Q: What chemical problem does this site pose?

A: The target, a Tir chaperone (CesT) family protein from Succinivibrio, exposes leucines and aromatic rings beside charged groups. A binder must cover greasy surface without stranding charges away from water. All structures and binding effects here come from computation, not measurement.

Q: The target sequence is: MNTDYEAFSNLVKERFPDTVEGKSGVLSLIFDSISLSIVPVPADPTAVLFRLRVLDLTVLSRAGEFLLAALKGNFFWSGTDGATLSVGKDNMLYLTERRYLNEFPAAEYIESCFEDYARIVNDWRMRGQTYA

The starting minibinder, 72 residues long, is: SRFEKRFGRGFDPKLMKEYLKELEKFLKPFEKMAKKGKIGNDKSKFILIKAFAKAARKATEFKDAFFEARKN

The first binder mutation is p.Tyr19Phe, in helix 2. What happens?

A: Tyr19 has no assignable contacts, since the starting design cannot be placed reliably. The mutant is a better predicted binder and becomes the baseline, the design that further mutations build on and are compared with. Phe19 rests against target Trp77; shedding the hydroxyl probably makes the ring easier to bury.

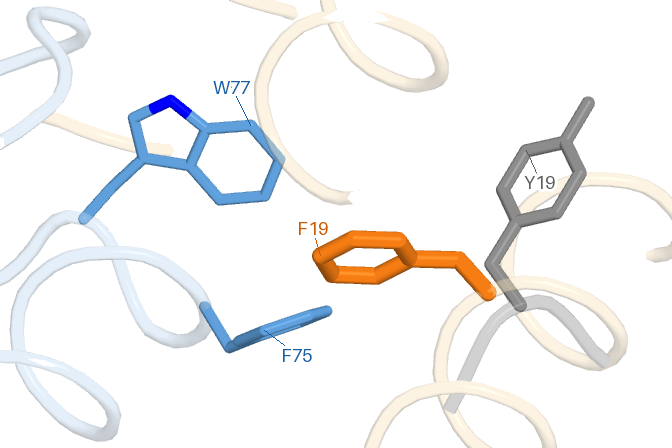
Binder p.Tyr19Phe near target Phe75 and Trp77, old binder overlaid on the new pose, with the old side chain gray, the new orange and target residues blue. These views use one predicted model apiece and draw its polar contacts as dashes; the text follows the consensus of the predictions, so the two can differ.

Q: What about p.Leu48Val/p.Phe52Trp, in helix 3?

A: Leu48 grazes target Gly64 and Leu67, while Phe52 nestles among target Leu67, Ala70, Leu71, Leu85, Ser86, Val87 and Leu93. The pair is predicted to be severely damaging, leaving no dependable binding mode. Tryptophan may overfill this pocket, though valine could contribute.

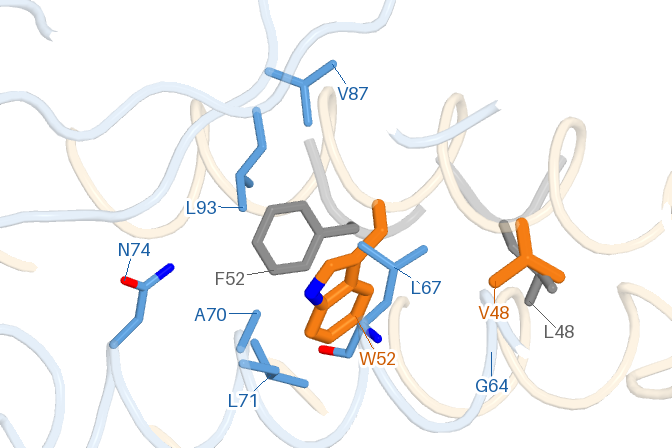
Binder p.Leu48Val/p.Phe52Trp, overlaid on the earlier pose, with target Leu67, Leu71, Val87 and Leu93.

Q: And p.Phe30Leu, in helix 2?

A: Phe30 covers target Leu67, Leu68 and Leu71. The mutant ranks lower. Leu30 only brushes Leu71, and binder Lys45 loses its packing against target Thr58. A broad ring apparently spans these leucines better than a smaller, branched chain.

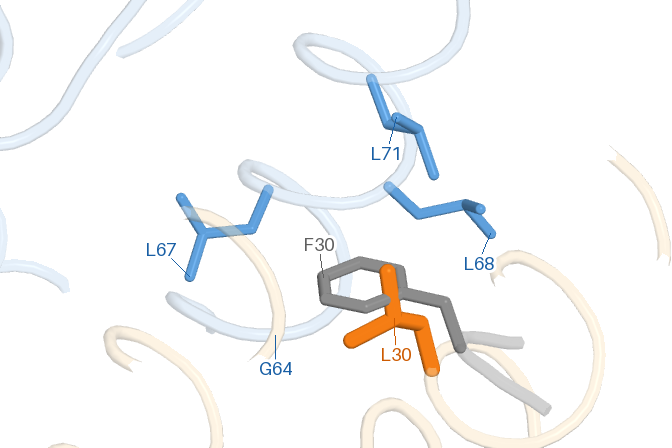
Binder p.Phe30Leu with target Leu67, Leu68 and Leu71.

Q: How does p.Phe7Leu/p.Lys63Arg/p.Lys71Arg fare?

A: Phe7 in helix 1 and Lys63 in helix 3 both touch target Trp77; Lys71, also in helix 3, meets target Tyr100 and pairs with Asp44. The combination is predicted to be advantageous and is carried forward. Arg63 keeps Trp77, adds a salt bridge to target Glu97 and hydrogen-bonds to the backbone of Gly82 and Arg98. Leu7 leaves the interface, Arg71 keeps only Tyr100, and binder Phe3, Phe11 and Phe19 gain contacts. Arginine's ability to donate several hydrogen bonds at 63 may explain the gain, but no mutation is isolated.

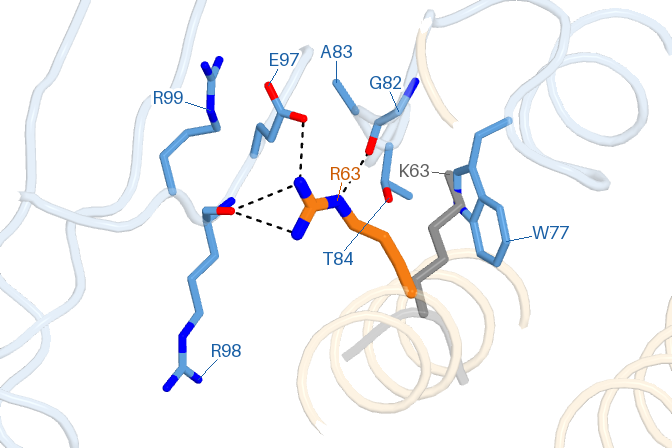
Binder p.Lys63Arg with target Trp77, Gly82, Glu97 and Arg98.

Q: What comes of p.Phe19Ala/p.Ala55Ile?

A: Phe19 now lies against target Phe76 and Trp77, and Ala55 in helix 3 skims target Leu71. By the model, this mutant is far less likely to bind, and its placement is uncertain. Lost aromatic packing, crowding by isoleucine, or both could be responsible.

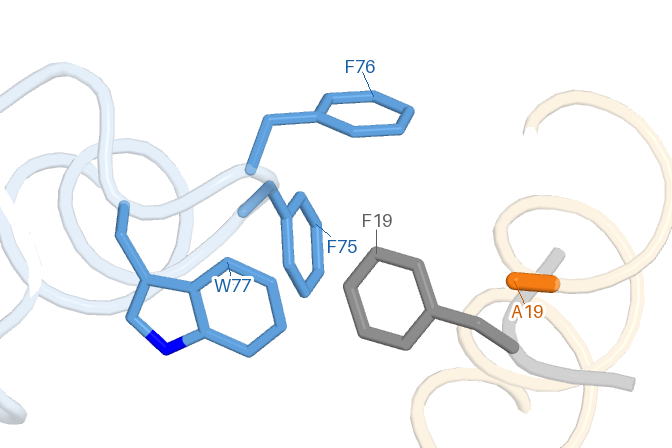
Binder p.Phe19Ala, overlaid on the earlier pose, with target Phe75, Phe76 and Trp77.

Q: And p.Arg6Glu/p.Phe19Arg?

A: Arg6, in helix 1, pairs with target Glu97 and hydrogen-bonds to the Asp81 backbone, though close to the like-charged Arg99. Phe19 contacts target Phe76 and Trp77. The result is a poorer predicted binder. Neither new residue holds a contact, and binder Phe11 loses Trp77, although binder Arg2 takes over Glu97. Charge reversal beside an acid and removal of a buried ring are both plausible costs.

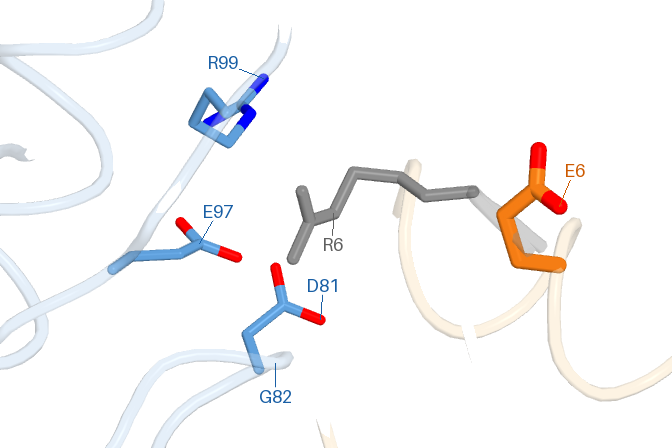
Binder p.Arg6Glu with target Asp81, Glu97 and Arg99.

Q: What does p.Phe52Leu do?

A: Phe52 occupies the pocket between the target's Leu67–Leu71 helix and its strands. The mutation is predicted to be harmful. Leu52 makes a backbone hydrogen bond to target Asn74 but misses Leu67, Val87 and Leu93, and binder Phe30 slips off target Leu67 and Leu68. Leucine seems to underfill the pocket, so greasiness alone is probably insufficient.

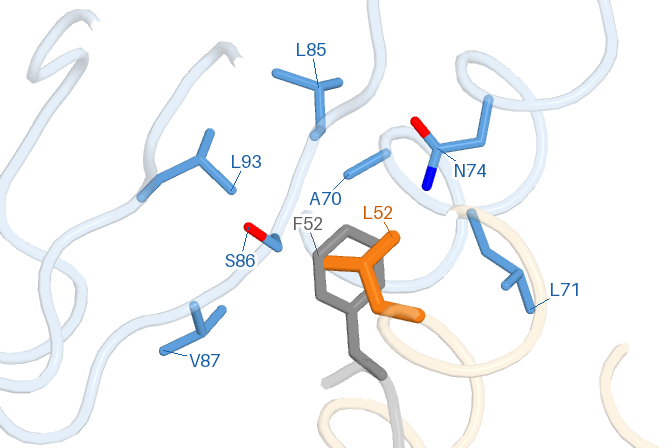
Binder p.Phe52Leu with target Ala70, Leu71, Asn74, Val87 and Leu93.

Q: How about p.Ala59His/p.Arg63Ala, in helix 3?

A: Ala59 lightly touches target Asn74, Trp77 and Thr84; Arg63 engages target Trp77, Gly82, Glu97 and Arg98. The mutant ranks far lower, with no trustworthy pose. Alanine cannot supply arginine's polar bonds, and histidine may be too bulky at 59; their shares cannot be separated.

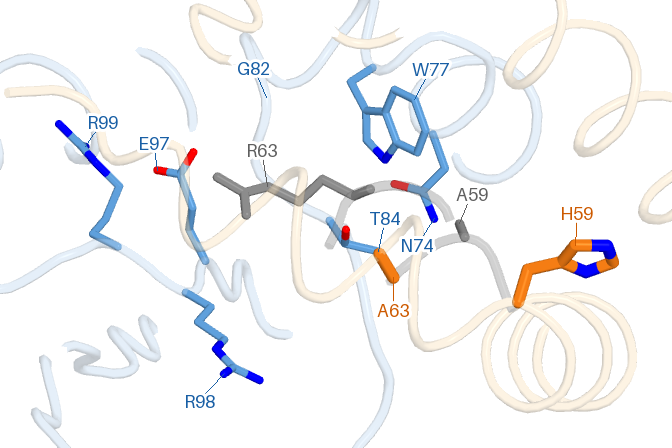
Binder p.Ala59His/p.Arg63Ala, overlaid on the earlier pose, with target Asn74, Trp77, Thr84 and Glu97.

Q: And p.Met16Val/p.Phe30Ile/p.Glu68Phe?

A: In helix 2, Met16 touches target Phe76 and Phe30 covers the leucine patch. Glu68, in helix 3, hydrogen-bonds to target Tyr100 but sits near the acidic Asp44. This is a much poorer predicted binder that cannot be docked with confidence. Losing the ring at 30 is a suspect, given the leucine result, but either other mutation could matter.

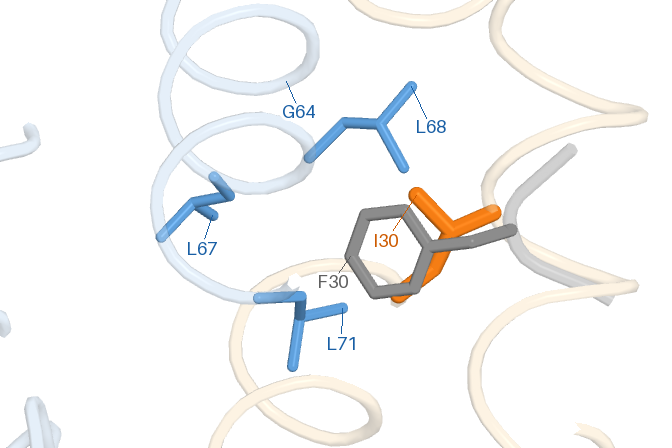
Binder p.Phe30Ile with target Leu67, Leu68 and Leu71.

Q: What happens with p.Phe26Met/p.Ala34Ile, in helix 2?

A: Phe26 just reaches target Leu71, and Ala34 has no lasting contact. The pair is predicted to be highly advantageous and joins the baseline. Met26 settles onto Leu71, Ile34 brushes target Leu68, and binder Leu23 gains target Phe76. Flexible methionine may fit where a rigid ring cannot, while isoleucine extends the nonpolar face; either could drive the gain.

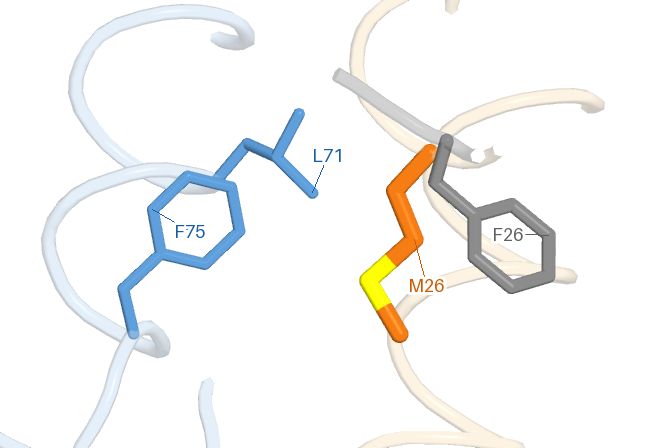
Binder p.Phe26Met with target Leu71 and Phe75.

Q: And p.Met26His/p.Ala59Thr/p.Phe66Leu?

A: Met26 lies on target Leu71, Ala59 skims target Asn74, Trp77 and Thr84, and Phe66 in helix 3 leans on Trp77. The model makes this mutant much less likely to bind and gives it no reliable position. Added polarity at 26 or 59, or the missing ring at 66, might each disturb the packing.

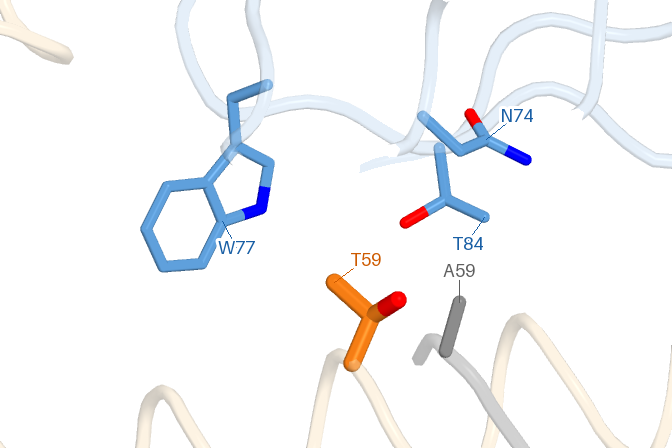
Binder p.Ala59Thr with target Asn74, Trp77 and Thr84.

Q: What about p.Gly40Gln/p.Ala59Val?

A: Gly40, in the loop before helix 3, grazes target Ser61; Ala59 has its light contacts with target Asn74, Trp77 and Thr84. Together the mutations are predicted to be very harmful. Val59 fits more closely against those residues and Gln40 holds no contact, while binder Phe19 and Leu23 lose target Phe76 and Met26 loses target Leu71. The loop may need glycine's flexibility, or valine may displace the binder.

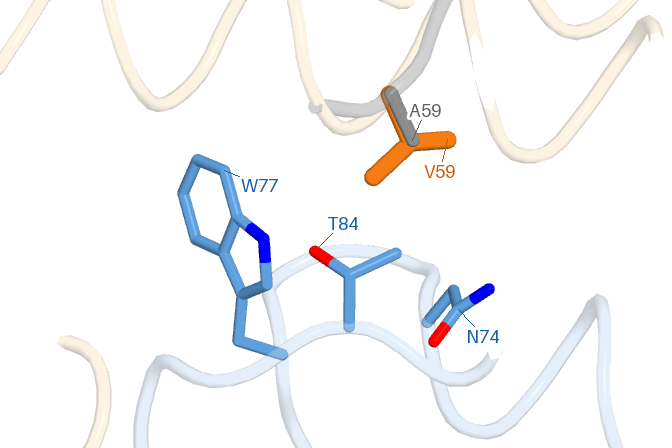
Binder p.Ala59Val with target Asn74, Trp77 and Thr84.

Q: How does p.Met16Ala/p.Leu23His fare, in helix 2?

A: Met16 touches target Phe76, and Leu23 touches target Phe75 and Phe76. The mutant ranks higher and becomes the baseline. Ala16 still reaches Phe76, and His23 lies against target Leu71 and Phe75. Binder Phe19 and Leu20 gain Phe75, and Leu27 shifts onto Leu71. A smaller residue and a flat ring may together let the helix seat better.

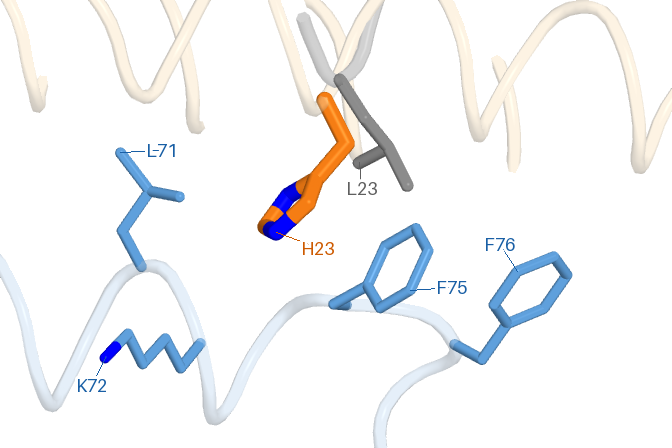
Binder p.Leu23His with target Leu71, Phe75 and Phe76.

Q: And p.Ser1Asn/p.Lys17Glu/p.Leu20Thr?

A: Neither the terminal Ser1 nor Lys17 in helix 2 keeps hold of the target, while Leu20 meets target Phe75. The set is predicted to be tolerated, without gain, so the baseline stays. Asn1 hydrogen-bonds to the target's Phe76 backbone, Glu17 stays unengaged, and Thr20 retains Phe75. A bond from a mobile chain end may be worth little.

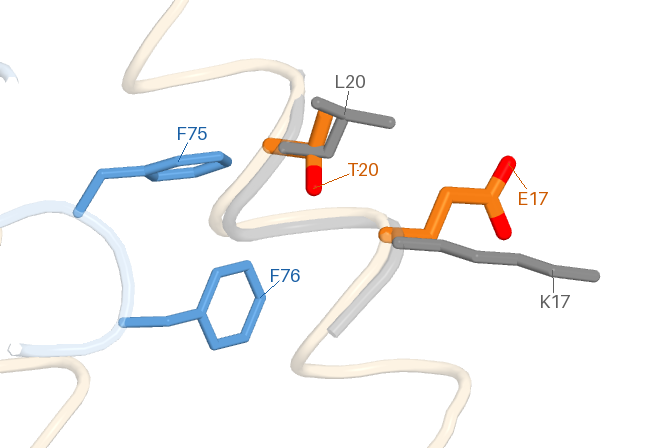
Binder p.Lys17Glu/p.Leu20Thr with target Phe75 and Phe76.

Q: What does p.Leu48Met do?

A: Leu48 sits against target Gly64. The mutant ranks about level and is not kept. Met48 makes the same contact, suggesting that either similarly sized nonpolar chain can cover this spot.

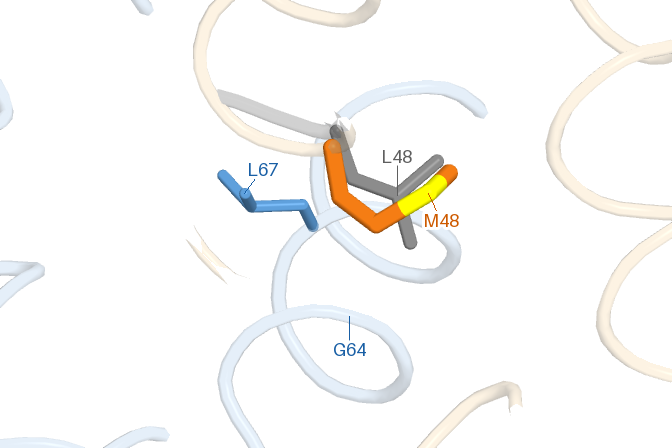
Binder p.Leu48Met with target Gly64 and Leu67.

Q: And p.Leu20Thr alone?

A: Leu20 rests on target Phe75. The mutation is predicted to be harmless but no improvement, and is left out. Thr20 keeps the contact, so a full leucine seems unnecessary here.

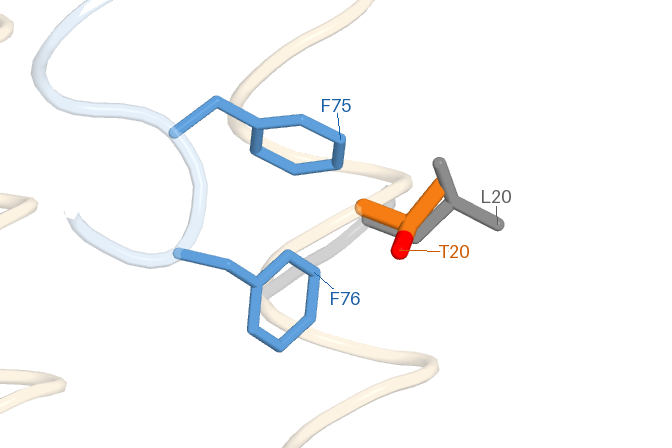
Binder p.Leu20Thr with target Phe75 and Phe76.

Q: How about p.Leu27Val/p.Phe46Arg?

A: Leu27 in helix 2 touches target Leu71, and Phe46 in helix 3 touches target Thr58. By the model, the mutant is about equally likely to bind, and the baseline stands. Val27 switches to target Leu68, Arg46 makes no persistent contact, and binder Ile34 gains target Glu65 and Leu68. These positions may be peripheral, or gains may offset losses.

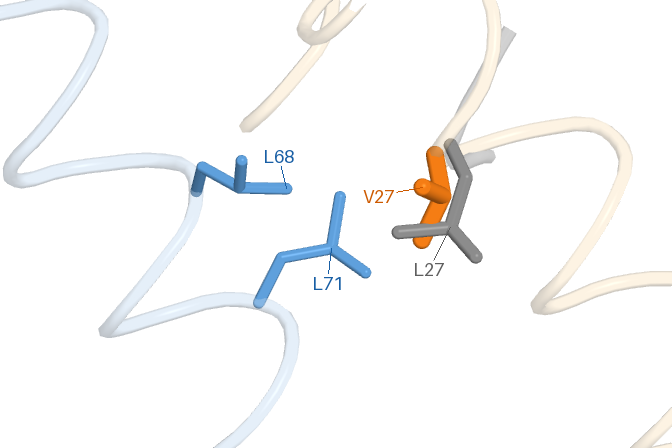
Binder p.Leu27Val with target Leu68 and Leu71.

Q: And p.Ala59Val alone?

A: Ala59 now skims target Trp77 and Thr84. The mutant is a comparable predicted binder and is not adopted. Val59 presses against both and target Asn74, so more contact need not help. This points to p.Gly40Gln as the earlier pair's likely problem, although the baseline has since changed.

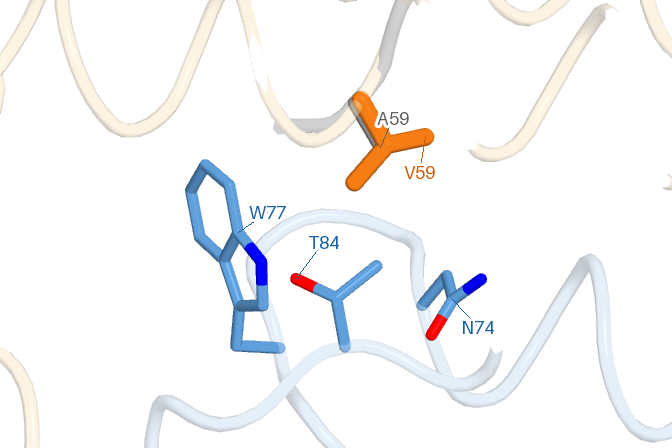
Binder p.Ala59Val with target Asn74, Trp77 and Thr84.

Q: Which design ranks highest overall?

A: The one carrying p.Phe7Leu/p.Met16Ala/p.Tyr19Phe/p.Leu23His/p.Phe26Met/p.Ala34Ile/p.Lys63Arg/p.Lys71Arg. It is a far better predicted binder than the start, with a confidently modelled interface.

Its sequence is: SRFEKRLGRGFDPKLAKEFLKEHEKMLKPFEKMIKKGKIGNDKSKFILIKAFAKAARKATEFRDAFFEARRN

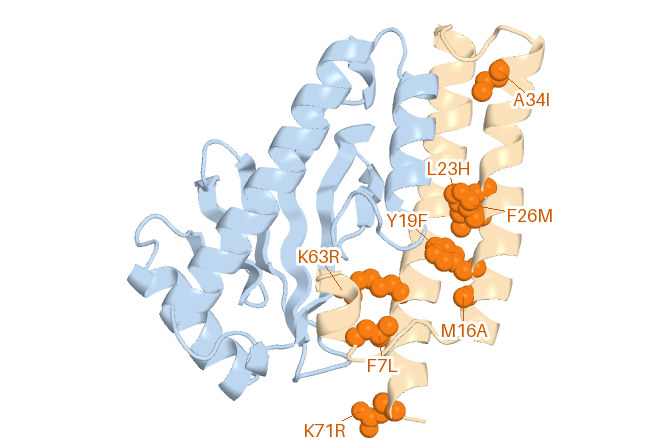
The final complex, target pale blue and binder pale orange, with side chains that differ from the start as orange spheres.

Q: What does this target want from a binder?

A: The predictions favor phenylalanine at three binder positions: 52 in the pocket lined by target Leu67, Val87 and Leu93; 30 across target Leu67, Leu68 and Leu71; and 19 against target Phe75, Phe76 and Trp77. On evidence from combined mutations, they also favor Arg63 and Arg6 beside target Glu97, Met26 paired with Ile34 near the leucines, and Ala16 paired with His23 near the aromatic loop. Binder positions 20, 48 and 59 accept threonine, methionine and valine respectively.

They disfavor leucine at 30 or 52 and tyrosine at 19. Less certainly, they argue against tryptophan at 52, alanine or arginine at 19, removing either arginine beside Glu97, and replacing Gly40.